# Refining a minibinder against Streptomyces GrpE

The starting design is a 64-residue minibinder that lays two helices against a largely helical surface of its target, the GrpE protein of Streptomyces.

Target: MEKEQLPVTDLSLRRLLDERTADLQRVKAEYDNYRKQVRRDRMAVREIAVANVLRALLPVLDAVDRACELEPITPGLDGIADTLRTQLGSLGLQSFGEKGDAFDPAFHDAVAHLVSSDADRLACTQILCLGYRVGDHLLRPAHVEVVGPPRPE

Starting design: NSEFSGPEDAELADELRDLARYLIRQAVEELSPELVSELRRLFRAVFREFGIEPPADVFADDDQ

The predicted pose of the binder on its target:
């Protein structure tokens, strides 16, 4: 009545090996998950720091934009404005708010609504003030007029 | 870790100092003194907010 018997030592070694292999696989998976979380946290911290710096620079951008509106455009002023936008863009600053954009209340502040039976959904028809963002961090909403169907009451 | 003091923060601080240096140098040559003064003031506010030392070559006399 003897089934196939592996030596007790051999069977114990197989089970130990299987357990240690499973332990190593689990530890590796946990380590990989930890590394992914640490990387995600570090990227998030840098993104927040960059966003805060860019938000603090918006008055500088506004001052240069005002100079472009109030003074004759010279090559020097044009170069300053272009360099500022290029350098801030390299940090991830994005302006938004274009005529024809689909209205998105997460990024647009609608200050007027023009009703149109020809439109299926709200779209930005005029950009009153550009919005700014970096990645998914909103720095300032765009102020827009929208056109589209009447809102439900 | 202290405020704005990690390795990535140091690179960002250097980039901001370089941007301010470039913009102020160009603005002195191209813009009215009033706008240059406003740009210096705005950059100082940014540097103060983040504890960054302003580049002395373009801010030293205005700190006095």
């Amino acid at each position: 009545m003897e089934k196939e018997q592996l030596p007790v030592t051999d069977l114990s070694l197989r089970r130990l090996l299987d357990e240690r292999t499973a332990d190593l696989q689990r530890v590796k998976a946990e380590y990989d998950n930890y590394r992914k979380q640490v990387r995600r946290d570090r990227m998030a911290v840098r993104e927040i720091a960059v966003a805060n710096v860019l938000r603090a620079l918006l008055p500088v951008l506004d001052a240069v934009d005002r100079a472009c509106e109030l003074e004759p455009i010279t090559p020097g002023l044009d170069g300053i404005a272009d360099t500022l936008r290029t350098q801030l863009g390299s940090l991830g600053l994005q302006s938004f708010g274009e005529k024809g954009d689909a209205f998105d209340p997460a990024f647009h502040d609608a200050v007027a609504h023009l009703v149109s039976s020809d439109a299926d959904r709200l779209a930005c028809t005029q950009i009153l003030c550009l919005g700014y963002r970096v990645g998914d961090h909103l720095l300032r909403p765009a102020h827009v007029e929208v056109v589209g169907p009447p809102r439900p009451e | 870790n202290s405020e704005f003091s990690g390795p990535e923060d140091a690179e960002l601080a250097d980039e901001l100092r370089d941007l301010a240096r470039y913009l102020i140098r160009q603005a002195v040559e191209e813009l009215s003194p009033e706008l240059v003064s406003e740009l210096r003031r705005l950059f100082r506010a940014v540097f103060r907010e983040f504890g960054i030392e302003p580049p002395a070559d373009v801010f030293a006399d205005d700190d006095q």

On the binder's first helix, L12, L16, L19, Y22, L23 and Q26 follow a mostly nonpolar track from the target's V53 and L91 to its I80. The connecting loop places L31 against the target's L77 and I80. On the second helix, L42, F43, V46 and F50 cover the target between N52 and V60.

Each candidate is made from the best design so far and compared with it, and every mutation is in the binder. All structures and effects described here come from computation, not from experiment.

## The N-terminal end and the connecting loop

The first candidate is F4L+E15R. F4, in the N-terminal tail, rests on the target's V53, while E15, on the first helix, only grazes its L91. Predicted affinity is higher, and both mutations are kept. L4 still meets V53, and R15 packs on L91 and hydrogen-bonds to the target's S90. Arginine's long stem and polar tip suit such neighbors, though the two mutations are not tested separately.

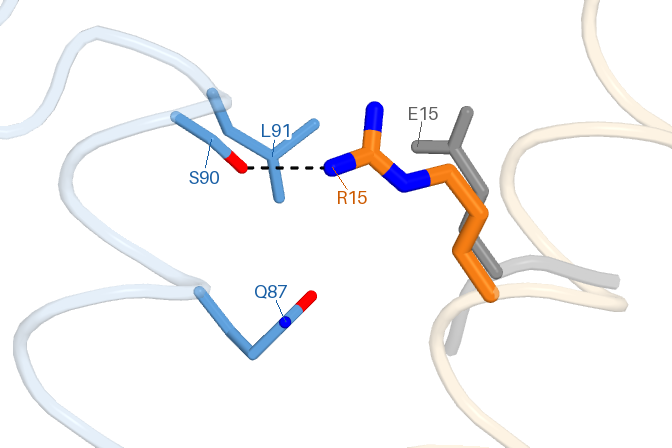
E15R near the target's Q87, S90 and L91, with the old side chain in gray, the new one in orange and target residues in blue. Here and below, any dashes link polar atoms that lie close in one sampled model; the discussion ignores those that don't recur across predictions.

L31M changes the loop leucine that lies on the target's L77 and I80. Computed binding goes up sharply, and the mutation is carried forward. M31 keeps those contacts and reaches the target's A67, while the binder's E30 gains a hydrogen bond to the target's T74. The flexible, unbranched methionine probably fits this nonpolar corner better.

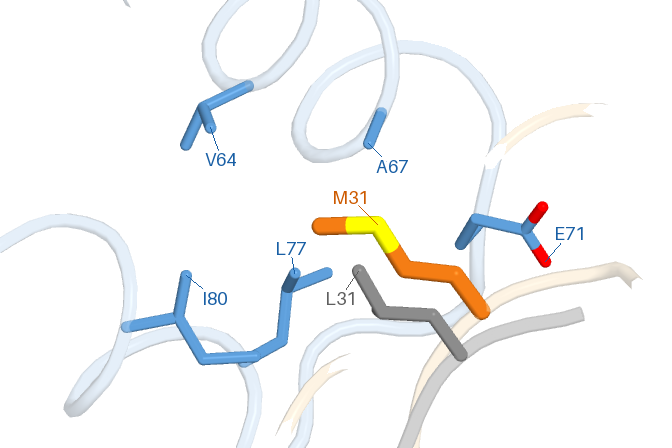
L31M among the target's V64, A67, E71, L77 and I80.

## Along the helices and the tail

In L16Y+L19A+E38D, the original L16 touches the target's V53, L19 touches its L84 and Q87, and E38, on the second helix, forms a salt bridge with its R66. The calculation strongly disfavors this candidate and finds no reliable bound arrangement. Crowding by tyrosine, a gap left by alanine or the shorter reach of aspartate could each contribute.

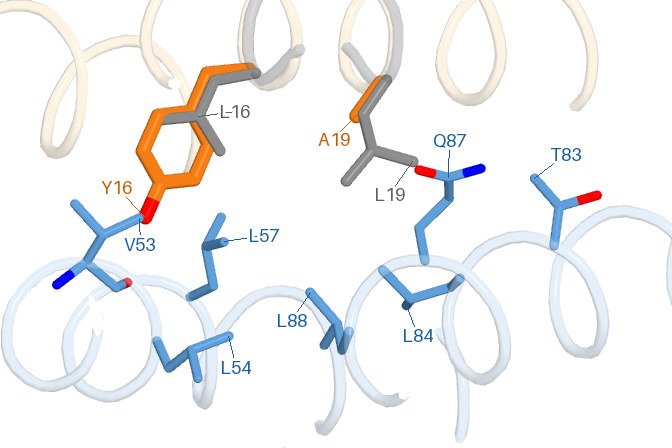
L16Y and L19A laid onto the earlier design's pose, near the target's V53, L57, L84 and Q87.

S2P alters a tail residue that has no lasting contact with the target. Predicted affinity is essentially unchanged, so serine stays. Proline makes no lasting contact either, and stiffening the chain here seems to matter little.

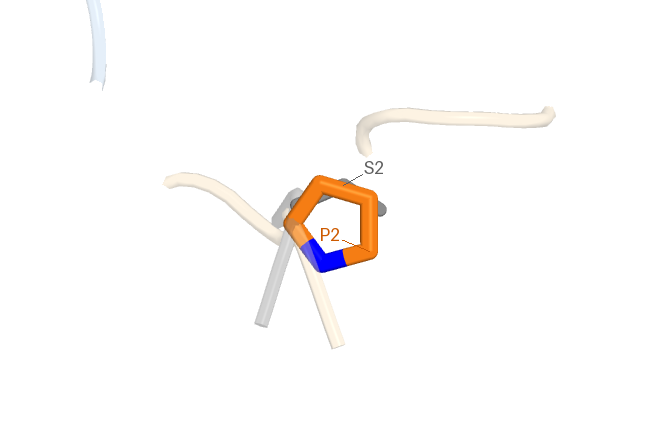
S2P, with no target residue close enough to be drawn.

F50Y adds a hydroxyl to the second-helix ring that covers the target's N52, V53 and A56. This candidate ranks lower. Y50 hydrogen-bonds to the backbone of N52 and stays on V53 but leaves A56. Elsewhere, the binder's L4 loses V53, while its E8 and M31 gain packing on the target's R46 and V64, respectively. The new hydrogen bond apparently does not repay the disturbed nonpolar fit.

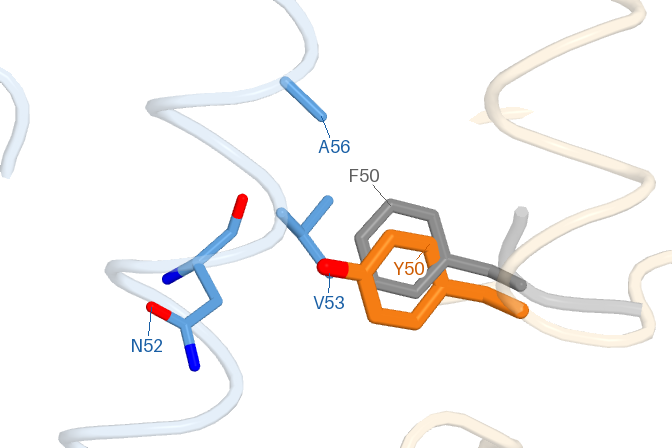
F50Y beside the target's N52, V53 and A56.

L19F enlarges the leucine lying against the target's L84 and Q87. It is predicted to diminish binding greatly. F19 touches Q87 and the target's L88 but not L84. The binder's L23 also loses L84, although its L16 picks up the target's L57. The rigid ring may be too bulky to let the helix settle on L84.

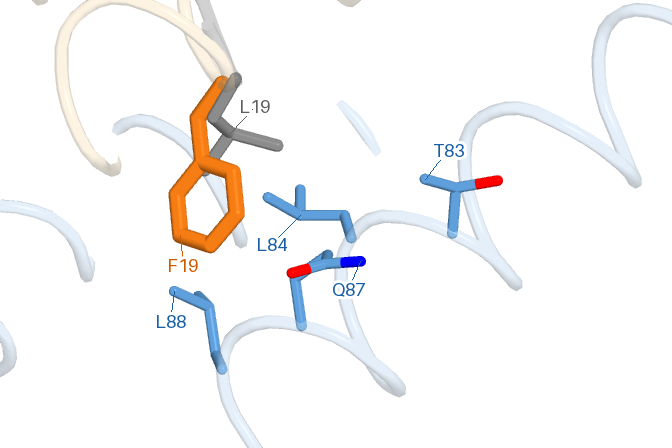
L19F with the target's T83, L84, Q87 and L88.

E49D shortens a second-helix glutamate that just brushes the target's A56. The ranking holds level, and the mutation is dropped. D49 makes no persistent contact, suggesting that the original touch contributes little.

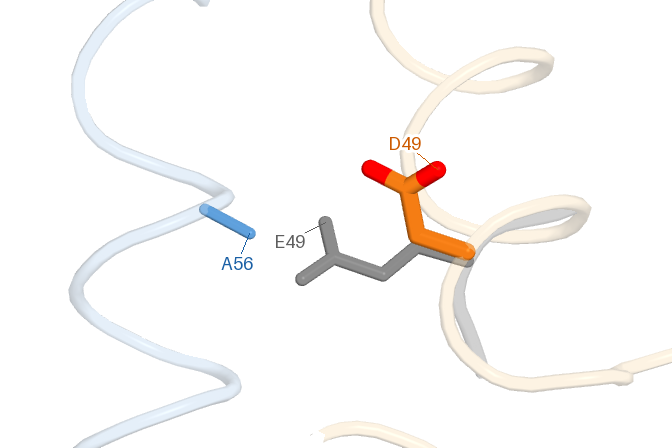
E49D near the target's A56.

S2P+E3N changes neighboring tail residues, neither of which has a regular partner on the target. Computed binding hardly moves, and neither mutation is retained. The new residues also stay free of the target, so the charge at position 3 appears unimportant.

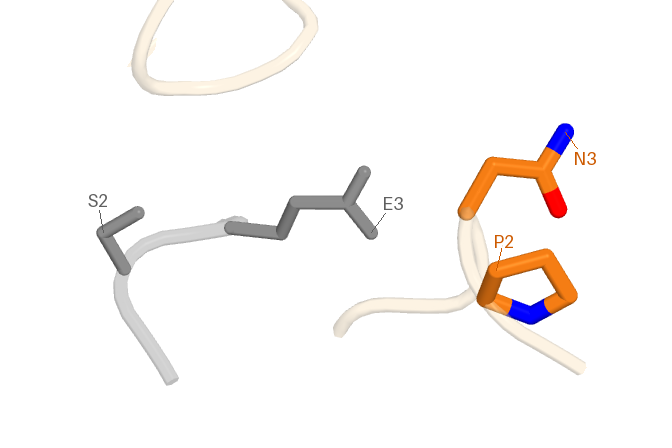
S2P+E3N with the old binder laid onto the new pose and no target residue near enough to draw.

## The rim of the interface

Next comes E8Y+A27S+E38Q. On the first helix, E8 has a backbone hydrogen bond with the target's R46, and A27 skims its I80. E38 pairs with the target's R66. Predicted affinity is much lower. Y8 packs on R46, S27 still skims I80, and Q38 gives up the salt bridge, only grazing the target's A63. Losing that charge pair is a plausible cause, but the other mutations may share the responsibility.

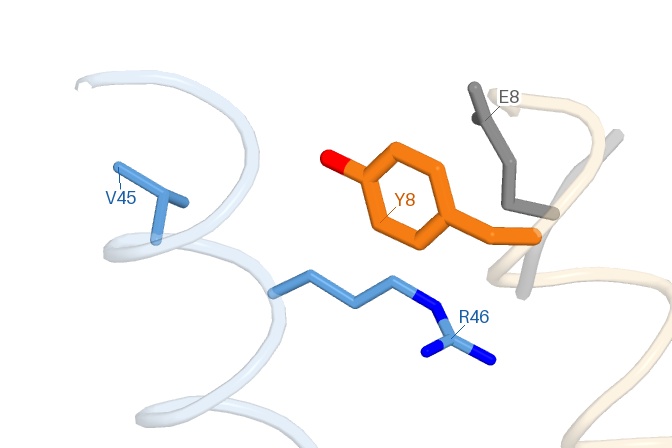
E8Y beside the target's V45 and R46.

L12P+E30F+L35I spans both helices. L12 sits on the target's V50, V53 and L91. E30 hydrogen-bonds to its T74 and lies on G76 and I80, and L35 meets its A67 and E71. The candidate ranks far lower, with no trustworthy model of the complex. Proline tends to break helices, phenylalanine cannot make glutamate's hydrogen bond, and isoleucine branches closer to the backbone than leucine. Any of these could matter.

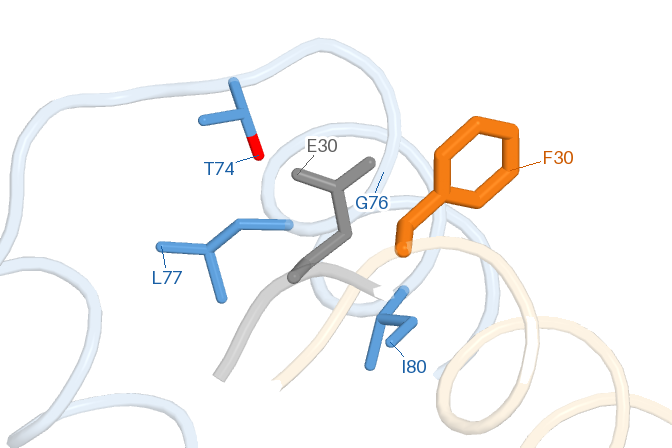
E30F near the target's T74, G76, L77 and I80.

## The first helix over the target's V53

L16K puts a positive charge in place of the leucine packed on the target's V53. Computed binding goes down steeply, and no dependable pose emerges. Burying a charge against this nonpolar surface is likely to be costly.

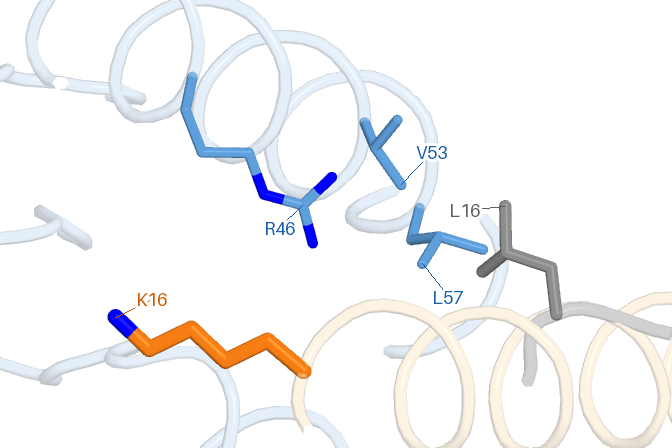
L16K laid onto the earlier design's pose, with the target's R46, V53 and L57.

L16Q offers the same V53 contact a polar but uncharged side chain. It too is heavily disfavored by the calculation, again without a convincing placement. Charge alone therefore seems not to be the problem. Together with the earlier candidate containing tyrosine, these results suggest a need for a nonpolar side chain of about leucine's size.

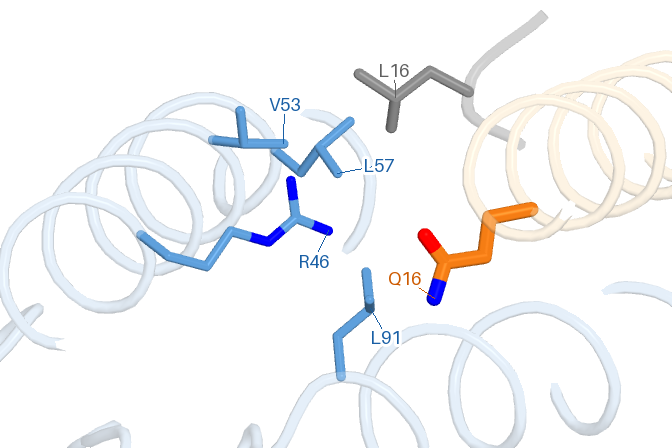
L16Q laid onto the earlier design's pose, with the target's R46, V53, L57 and L91.

## The loop and the helices around it

In E29A+S32R+L42D, the original E29 on the first helix has no stable target contact, the loop residue S32 lightly touches the target's E71, and L42 on the second helix rests on its P59 and V60. The combination is predicted to boost binding and becomes the best design so far. R32 forms a salt bridge with E71, hydrogen-bonds to the backbone of the target's P72 and packs on its L77. A29 stays clear of the target, and D42 keeps leucine's partners despite its charge.

Other contacts shift as well. The binder's E8 gains a salt bridge with the target's R46, and its L35 settles on the target's A63 and V64. Its L4 leaves the target's V53, Y22 loses its hydrogen bond to T83, and E30 leaves I80. R32 is the most plausible source of the gain, but no candidate isolates it.

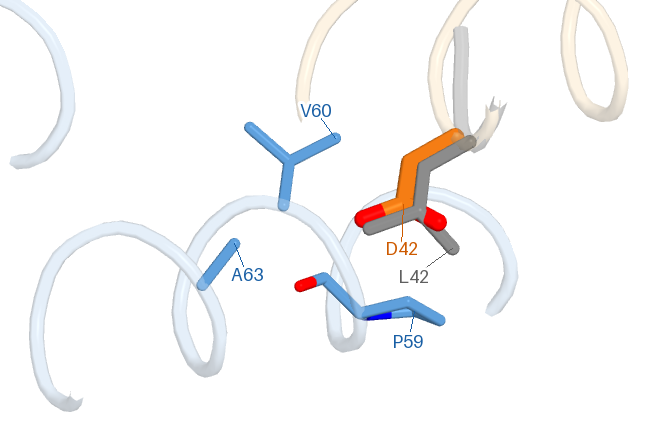
L42D against the target's P59, V60 and A63.

L23N replaces a first-helix leucine that packs on the target's I80 and L84. Predicted affinity is lower. N23 trades both contacts for a hydrogen bond to the target's Q87, and the salt bridge between the binder's E8 and the target's R46 disappears. As at position 50, a hydrogen bond seems a poor substitute for nonpolar packing.

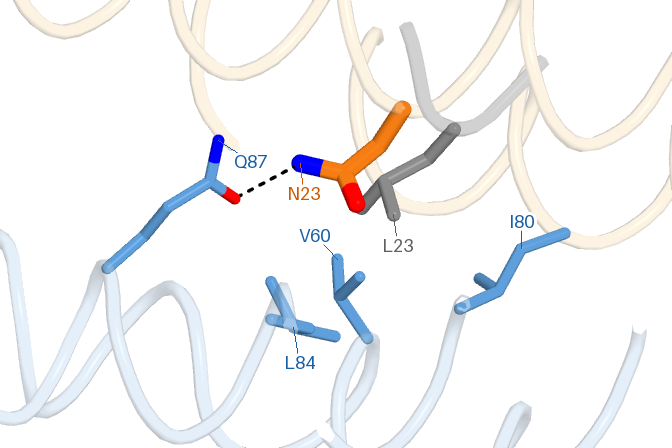
L23N among the target's V60, I80, L84 and Q87.

Q26F+V46L enlarges a residue on each helix. Q26 lies on the target's I80, and V46 on its A56 and L57. Computed binding falls a long way. Both new residues keep those partners, and F26 adds the target's G76. However, the binder's L19 loses the target's Q87, L23 loses L84, and R32 loses its salt bridge with E71. Extra bulk at either position may push the binder out of place.

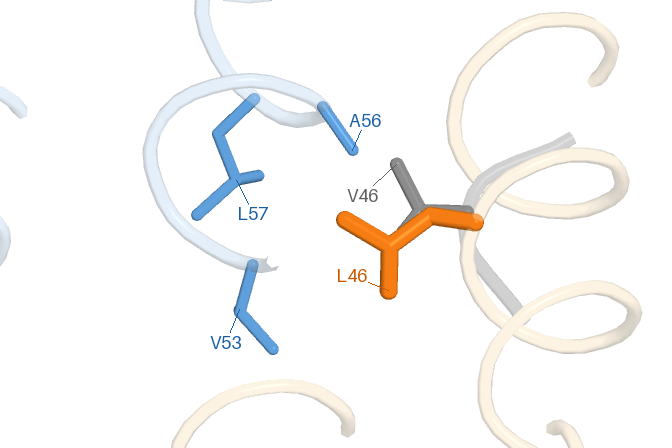
V46L beside the target's V53, A56 and L57.

## The start of the first helix

E8D shortens the glutamate that forms a salt bridge with the target's R46. It ranks about the same, so E8 remains. D8 has a backbone hydrogen bond with R46 instead, which suggests that this peripheral salt bridge adds little.

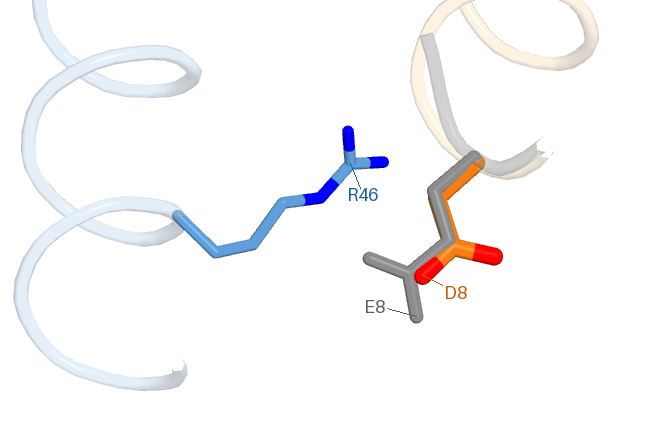
E8D next to the target's R46.

## What this target wants from a binder

The best design overall carries F4L+E15R+E29A+L31M+S32R+L42D. Its predicted affinity is far higher than that of the start, and its interface is modelled with confidence.

Final design: NSELSGPEDAELADRLRDLARYLIRQAVAEMRPELVSELRRDFRAVFREFGIEPPADVFADDDQ

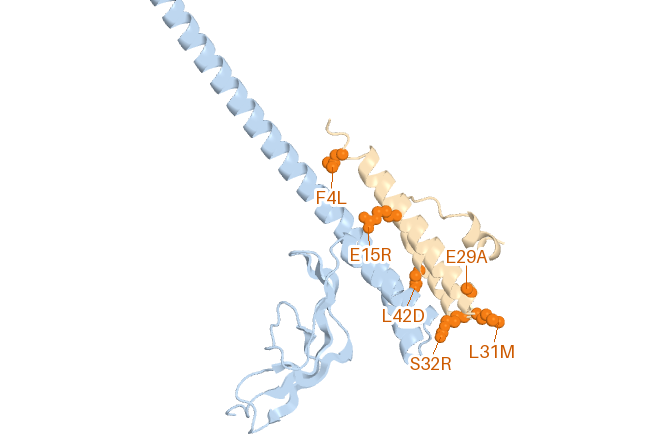
The final complex, with the target in pale blue, the binder in pale orange and the side chains that differ from the start as orange spheres.

The predictions favor a closely fitted nonpolar core. Leucines at binder positions 16, 19 and 23 cover the target's V53, I80 and L84, while F43, V46 and F50 cover its surface from N52 to V60. Methionine at loop position 31 gives the clearest gain from a single mutation, although it is not among the main contacts in the final model.

Around this core, the calculation favors designs with long, charged side chains: R15 at the target's S90 and L91, E30 at its T74, R32 at its E71 and P72, and E38 at its R66. Support for each comes from combined mutations and is less certain. Binder positions 2, 3 and 49 tolerate the changes tried, as does position 8 with aspartate.

The predictions argue against polar residues at binder positions 16 and 23, an aromatic ring at 19, a hydroxyl on the ring at 50, and enlarging 26 and 46 together. Proline within the first helix is also suspect. On this surface, a new contact seems worthwhile mainly when the core packing survives it.